Tuning a nanobody against YoeB

The target is a putative YoeB mRNA interferase, a bacterial protein from a family of RNA-cutting toxins. The site combines exposed beta strands with neighbouring helices, which carry both oily and charged side chains.

Target sequence: MPALQIAFSKTGWKQFQELMALDRKLFTRAMDLIDVAARDPFGGIGKPEPLKHQLAGCWSRRINERHRLVYRVDGNDLVVLACLYHYGDDH

Starting nanobody: QVQLVETGGGLVQAGGSLRLSCAASGNILSFMMMGWYRQAPGKQRELVAAIMKSGRRIYADSVQGRFTISRDNAKNAVYLQMNSLTPEDTAVYFCNAIRRPSSSSTYTYAYWGQGTQVTVSS

Predicted complex (target, then binder):
């Protein structure tokens, strides 16, 4: 199947840039997950899981023990919604 | 809709230099970021260098001091000057650009070129 177009919400774009500056290995992992999700939104690496409640219709994949790639399919777009667990998430 | 075309790849001996070019086809566009990624066989795609709309440049640690990213806004083009090349730099190099198609667009989009092969022989 052809890959979905990779897109970012406003928050997703902000966090993508933050992750790039924070840790290049985690950024590389996140890009790998995005590429996989664009080809197969619901399967593959990172333990893809559907989210519930206010995030119903969205999916997540594990970047590491703390950070998740959160995304959804919108037409022909694979939309990245988040990729960084931010300040205030309890150390 | 936005097509990125990389040129300048090829075979070079260790210690040599190459200059990669990437230009967007289509209308003149304001990109939020342009950059270069690379992927060696069996490895994940990694960031090499990026230049933000502001002009801020970002480099991978492994290329800092050897590679220089530059931009020509009039041509919607980005360049990667690669000096002091080693066999570890061997990879397919991909141009990337990030753009919001219009002020009314819901999303910001990533575009990728098809890649250009760089091979550094010992």
């Amino acid at each position: 199947m052809p890959a979905l177009q990779i897109a970012f919400s406003k928050t997703g774009w902000k966090q993508f840039q933050e992750l790039m500056a924070l840790d290049r290995k985690l950024f590389t992992r996140a890009m790998d997950l995005i590429d996989v999700a664009a080809r197969d939104p619901f399967g593959g690496i990172g333990k893809p899981e559907p989210l519930k409640h206010q995030l119903a219709g969205c999916w997540s994949r594990r970047i590491n023990e703390r950070h998740r790639l959160v995304y959804r399919v919108d037409g022909n777009d694979l939309v990245v919604l988040a990729c960084l667990y931010h300040y205030g998430d309890d150390h | 809709q936005v097509q990125l075309v990389e040129t300048g790849g090829g075979l070079v001996q260790a210690g040599g230099s190459l200059r990669l070019s990437c230009a967007a086809s289509g209308n003149i566009l304001s990109f939020m970021m342009m950059g270069w990624y690379r992927q060696a066989p069996g490895k994940q795609r990694e960031l090499v260098a990026a230049i933000m709309k502001s002009g801020r440049r970002i480099y991978a640690d492994s290329v800092q001091g050897r590679f220089t990213i530059s931009r020509d806004n009039a041509k919607n083009a980005v360049y990667l000057q690669m000096n002091s090349l080693t066999p570890e730099d061997t990879a397919v190099y991909f141009c990337n650009a990030i753009r919001r198609p219009s002020s009314s667009s819901t999303y910001t989009y990533a575009y990728w070129g098809q890649g250009t092969q760089v091979t550094v022989s010992s």

Every structure and change in binding here comes from computer prediction, with nothing measured at the bench. Residues are numbered sequentially along each chain, not by an antibody scheme. Each trial mutates the parent sequence, meaning the best design so far, which stays in place unless a variant beats it.

Q: True or false: Tyr107→Met, in the nanobody's CDR3 loop, changes binding very little.

A: False; predicted binding deteriorates sharply. Tyrosine lies against target Ala7, Phe8, Asp74 and Val79, and hydrogen-bonds to Arg72 and Asp74. Methionine keeps much of the packing but loses the hydrogen bonds, which probably help anchor the loop. Binder Met33 also leaves target Trp13 and Met20.

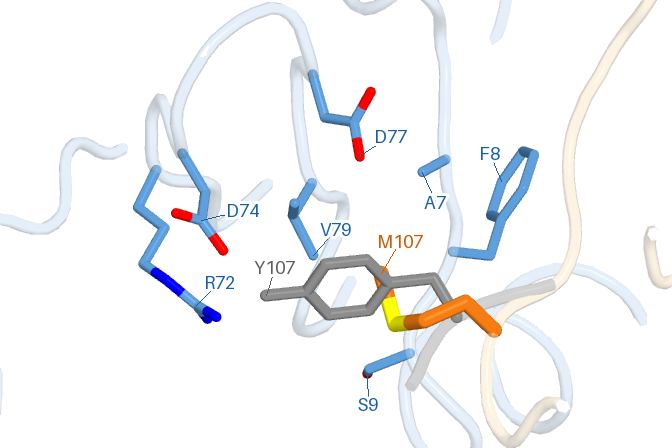
Tyr107→Met near target Ala7, Phe8, Arg72, Asp74 and Val79, with the old side chain gray, the new one orange and target residues blue. These views use one predicted model apiece and draw its polar contacts as dashes; only those that persist from model to model count as bonds in the text.

Q: Can the CDR3 variant Tyr111→Ser out-bind the parent sequence?

A: No, it is predicted to fall short. Tyrosine only grazes target Gln5, serine makes no lasting contact, and binder Met33 loses target Trp13. So faint an original contact explains little; perhaps the ring supports the loop's shape.

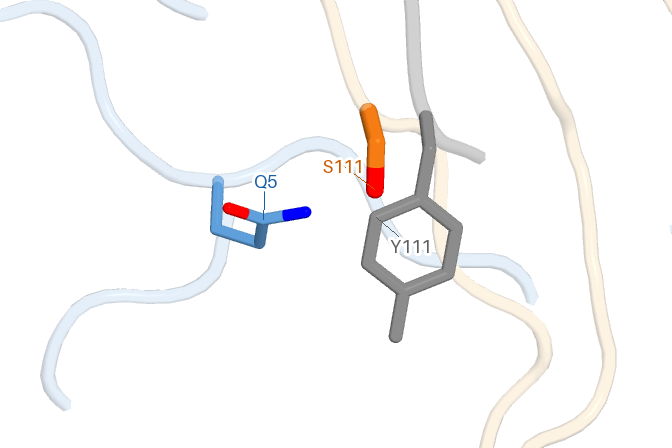
Tyr111→Ser beside target Gln5.

Q: Which better describes the CDR3 variant Tyr109→Arg: a stronger binder than the parent sequence, or a weaker one?

A: A weaker one, by prediction. Tyrosine covers target Gln5 and Ala7 and hydrogen-bonds to Asp77. Arginine forms a salt bridge with Asp77 but gives up the packing, and contacts shift along the helices. An exposed charge pair seems a poor substitute for a flat ring.

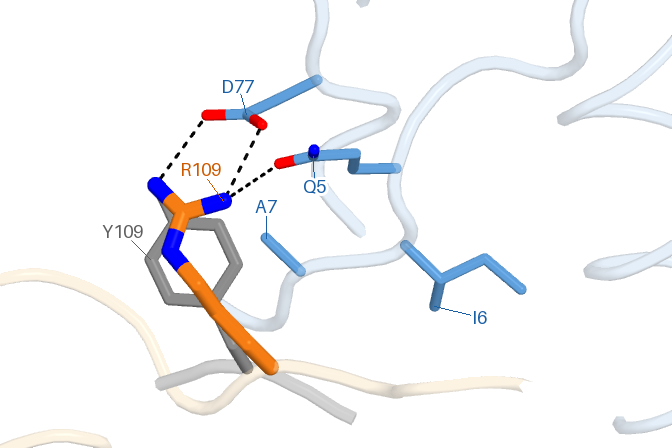
Tyr109→Arg with target Gln5, Ile6, Ala7 and Asp77.

Q: True or false: Ile58→Val in CDR2, together with Thr108→Ile in CDR3, strengthens binding.

A: True, predicted binding improves, and the pair enters the parent sequence. Valine touches target Met20 as isoleucine did. Position 108 keeps its backbone hydrogen bonding with target Phe8, and the greasier side chain now meets Trp13. That contact is a plausible cause, though this trial cannot separate the mutations.

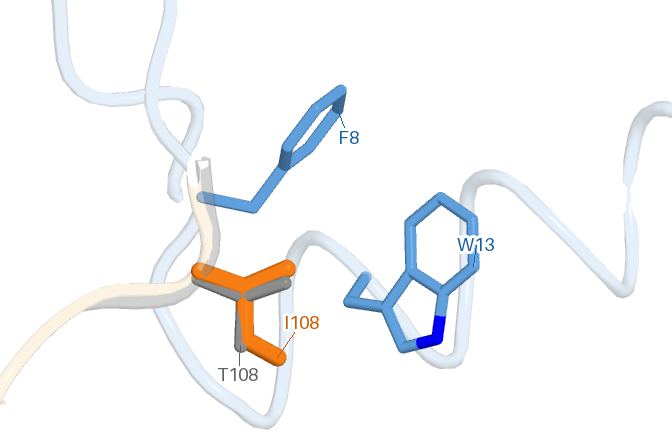
Thr108→Ile beside target Phe8 and Trp13.

Q: Is binding preserved, improved or reduced following Met33→Tyr in CDR1?

A: Greatly reduced, in the prediction. Tyrosine still reaches target Trp13 and Met20, while binder Gln44 loses target Asp32. That hardly explains so large a drop, but a rigid ring may fit badly where methionine can bend.

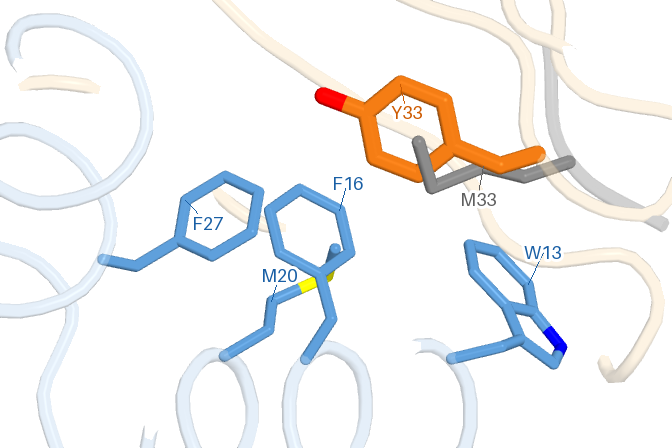
Met33→Tyr among target Trp13, Phe16, Met20 and Phe27.

Q: Is the nanobody a worse binder after the CDR3 mutations Arg100→His and Ile108→Leu?

A: Yes, it is expected to bind worse. Histidine removes a like-charge encounter with target Lys10 and makes no stable contact. Leucine retains isoleucine's contacts with target Phe8 and Trp13. Elsewhere, several contacts disappear, including binder Ala110's backbone hydrogen bond to target Gln5. Either mutation could be responsible.

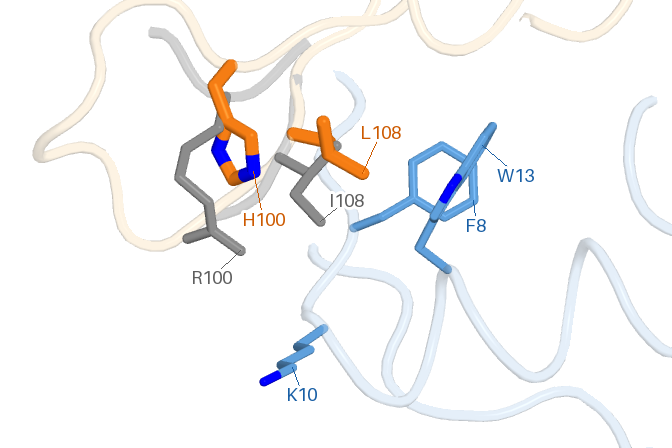
Arg100→His and Ile108→Leu with target Phe8, Lys10 and Trp13.

Q: True or false: Met33→Val in CDR1, combined with Arg56→Val in CDR2, leaves binding nearly unchanged.

A: False; modelled binding falls steeply. Valine at 33 touches target Trp13 but no longer Met20, and position 56 loses its glancing contact with target Ala21. The shorter reach at 33 may matter, although the paired mutation clouds the blame.

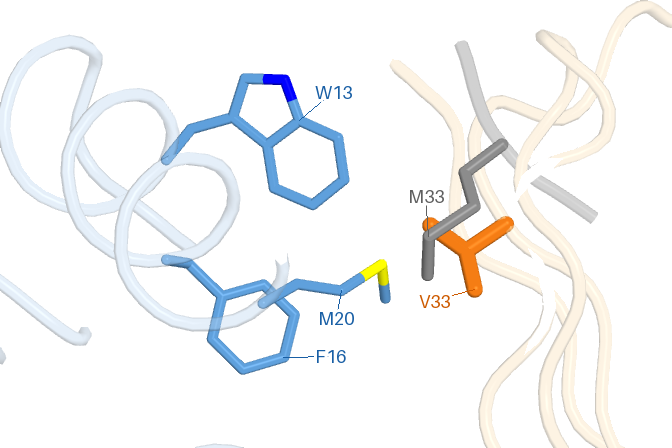
Met33→Val near target Trp13, Phe16 and Met20.

Q: Can Val58→Phe, in CDR2, give a nanobody that out-binds the parent sequence?

A: Yes, the prediction says it can, and the mutation is carried forward. Valine contacts target Met20, whereas phenylalanine spans Met20 and Ala21. The larger ring presumably buries more of this oily helical surface.

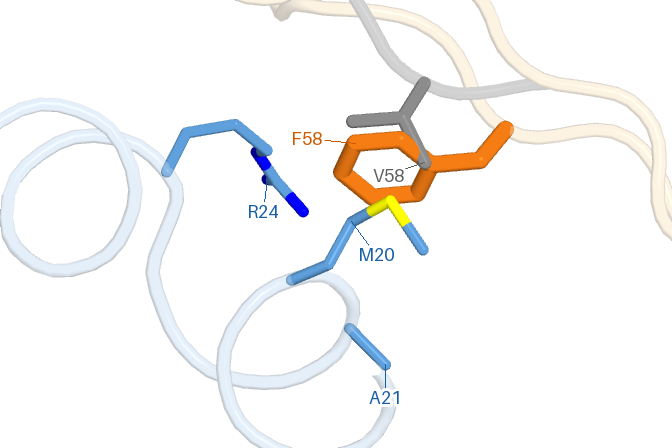
Val58→Phe beside target Met20, Ala21 and Arg24.

Q: Is the CDR3 variant Arg100→Ala a stronger binder than the parent sequence, or a weaker one?

A: A much weaker one, as computed. Alanine removes the like charge near target Lys10, which might seem helpful. Yet binder Arg45 loses its salt bridge with target Asp35 and approaches the positive Arg39, while binder Met33 loses target Met20. These distant changes suggest that Arg100 helps set the loop's shape or the docking angle.

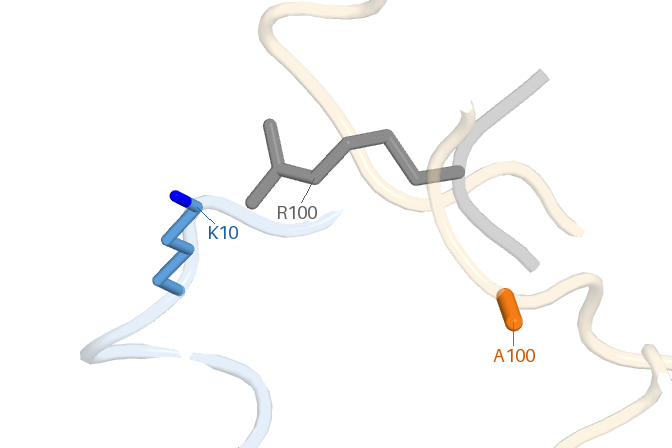
Arg100→Ala near target Lys10.

Q: True or false: Ile98→Phe with Arg100→Lys, both in CDR3, strengthens binding.

A: False; predicted binding is essentially unchanged, so neither is kept. Phenylalanine adds target Phe8 and Phe16 to isoleucine's contact with Trp13. Lysine stays positive without settling on the target, and binder Tyr107 loses its packing against target Asp74. The mutations may each be neutral, or they may cancel.

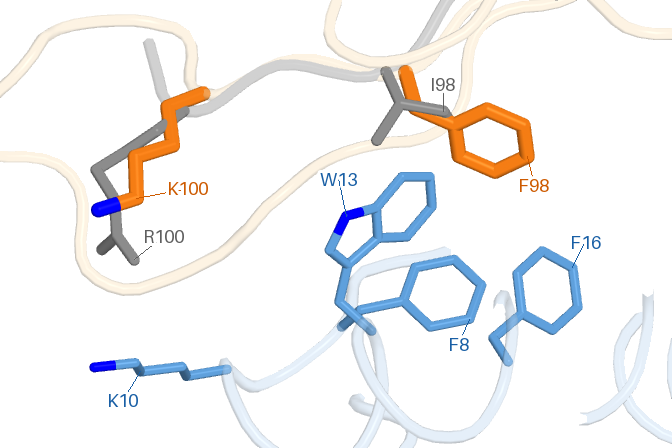
Ile98→Phe and Arg100→Lys with target Phe8, Lys10, Trp13 and Phe16.

Q: Does Arg56→Met, in CDR2, preserve, improve or reduce binding?

A: It reduces predicted binding. Arginine merely brushes target Ala21, and methionine finds no regular partner. In the nanobody's framework, Gln44 loses target Asp32, Leu47 loses Met20, and Arg45 nears the like-charged Arg39. The cost seems indirect, perhaps a small shift of the whole binder.

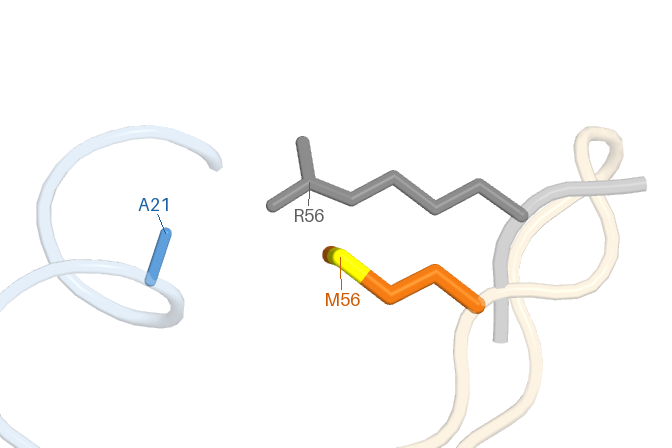
Arg56→Met near target Ala21.

Q: Does the nanobody bind worse than the parent sequence after Ala110→Tyr in CDR3?

A: Yes, it binds worse in the prediction. The backbone hydrogen bonds to target Gln5 and Ile6 survive, and side-chain contact extends from Ile6 to Phe8, Phe16 and Met31. Added contact does not explain a decline; possibly the stiff ring or its polar hydroxyl is ill suited to this hydrophobic pocket.

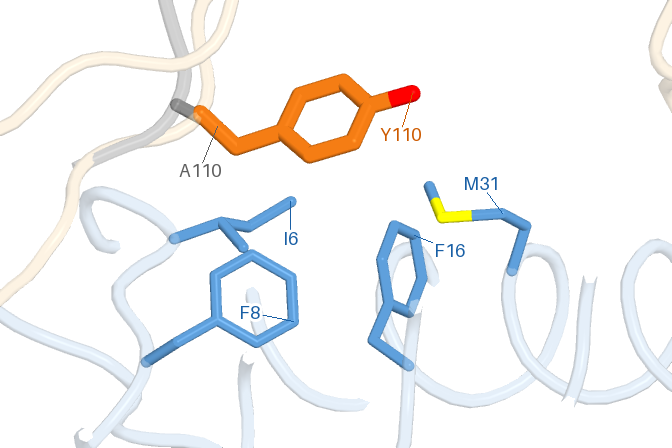
Ala110→Tyr among target Ile6, Phe8, Phe16 and Met31.

Q: True or false: Ile108→Pro, in CDR3, makes little difference to binding.

A: False; computed binding deteriorates badly, and the nanobody docks differently. Both the backbone pairing with target Phe8 and the contact with Trp13 vanish. Proline has no amide hydrogen to donate and restricts the backbone, so it probably disrupts the pairing of CDR3 with the target strand.

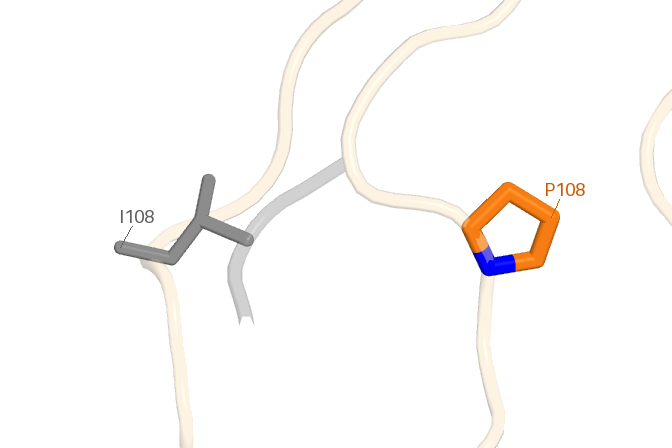
Ile108→Pro, with the old binder laid onto the new pose and no target residue close enough to draw.

Q: Can the CDR3 variant Tyr107→Asn out-bind the parent sequence?

A: No, it is predicted to fall far short. Asparagine only skims target Ala7, Phe8, Val79 and their neighbours, and the hydrogen bonds to Arg72 and Asp74 are gone. Taken with the methionine trial, this suggests that the position needs tyrosine's combination of a broad ring and a far-reaching polar tip.

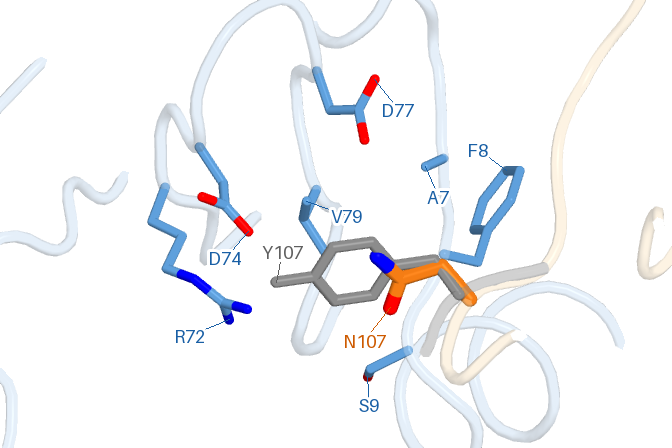
Tyr107→Asn near target Ala7, Phe8, Arg72, Asp74 and Val79.

Q: Does Ile108→Leu on its own make a stronger binder or a weaker one?

A: A weaker one, by prediction. Its contacts with target Phe8 and Trp13 persist, but binder Met33 and Leu47 lose target Met20 as binder Met52 gains it. Isoleucine branches next to the backbone, a shape that favours strands and may hold CDR3 better. Leucine could therefore account for the earlier decline alongside Arg100→His.

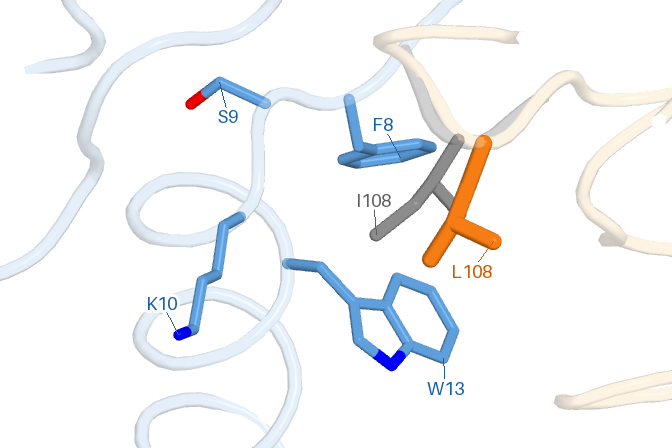
Ile108→Leu with target Phe8, Ser9, Lys10 and Trp13.

Q: True or false: Ala110→Met, in CDR3, strengthens binding.

A: True, predicted binding improves, and the mutation is kept. Methionine preserves the backbone hydrogen bonds to target Gln5 and Ile6, and reaches beyond Ile6 to Phe8, Phe16 and Met31. Tyrosine touched the very same residues, so the difference probably lies in fit: a flexible, nonpolar chain can mould itself to the pocket.

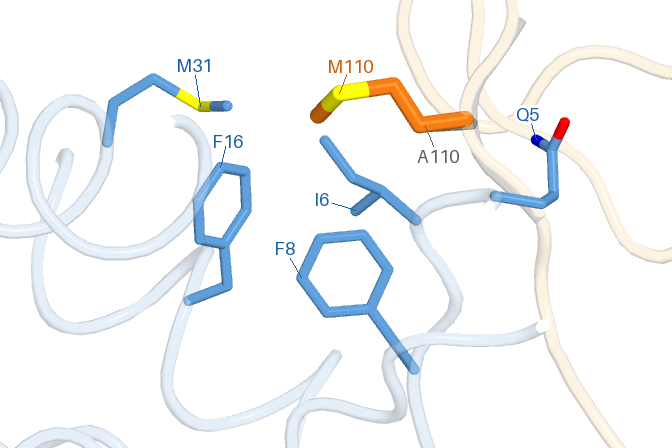
Ala110→Met among target Gln5, Ile6, Phe8, Phe16 and Met31.

This variant is the best overall. It differs from the start by Ile58→Phe, Thr108→Ile and Ala110→Met, and is predicted to bind far better, with a confidently modelled interface.

Final nanobody: QVQLVETGGGLVQAGGSLRLSCAASGNILSFMMMGWYRQAPGKQRELVAAIMKSGRRFYADSVQGRFTISRDNAKNAVYLQMNSLTPEDTAVYFCNAIRRPSSSSTYIYMYWGQGTQVTVSS

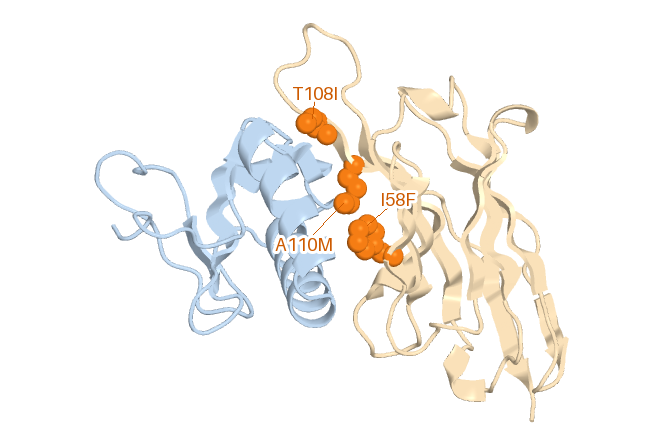
The final complex, with the target pale blue, the binder pale orange and side chains that differ from the start as orange spheres.

So what does this target want? The predictions favour a CDR3 that pairs its backbone with target Gln5, Ile6 and Phe8. Along that stretch they prefer tyrosines at binder positions 107 and 109, reaching target Arg72, Asp74 and Asp77; isoleucine at 108, against Trp13; and methionine at 110, in the hydrophobic pocket. On the helices, they favour binder Met33 across target Trp13 and Met20, and binder Phe58 over target Met20 and Ala21.

They disfavour proline or leucine at 108, tyrosine at 33 or 110, and trading away the tyrosines at 107 and 109. They also favour keeping binder Arg56, Tyr111 and probably a positive residue at 100, although these make little direct contact. Here, a side chain that touches more of the target is not always one that fits better.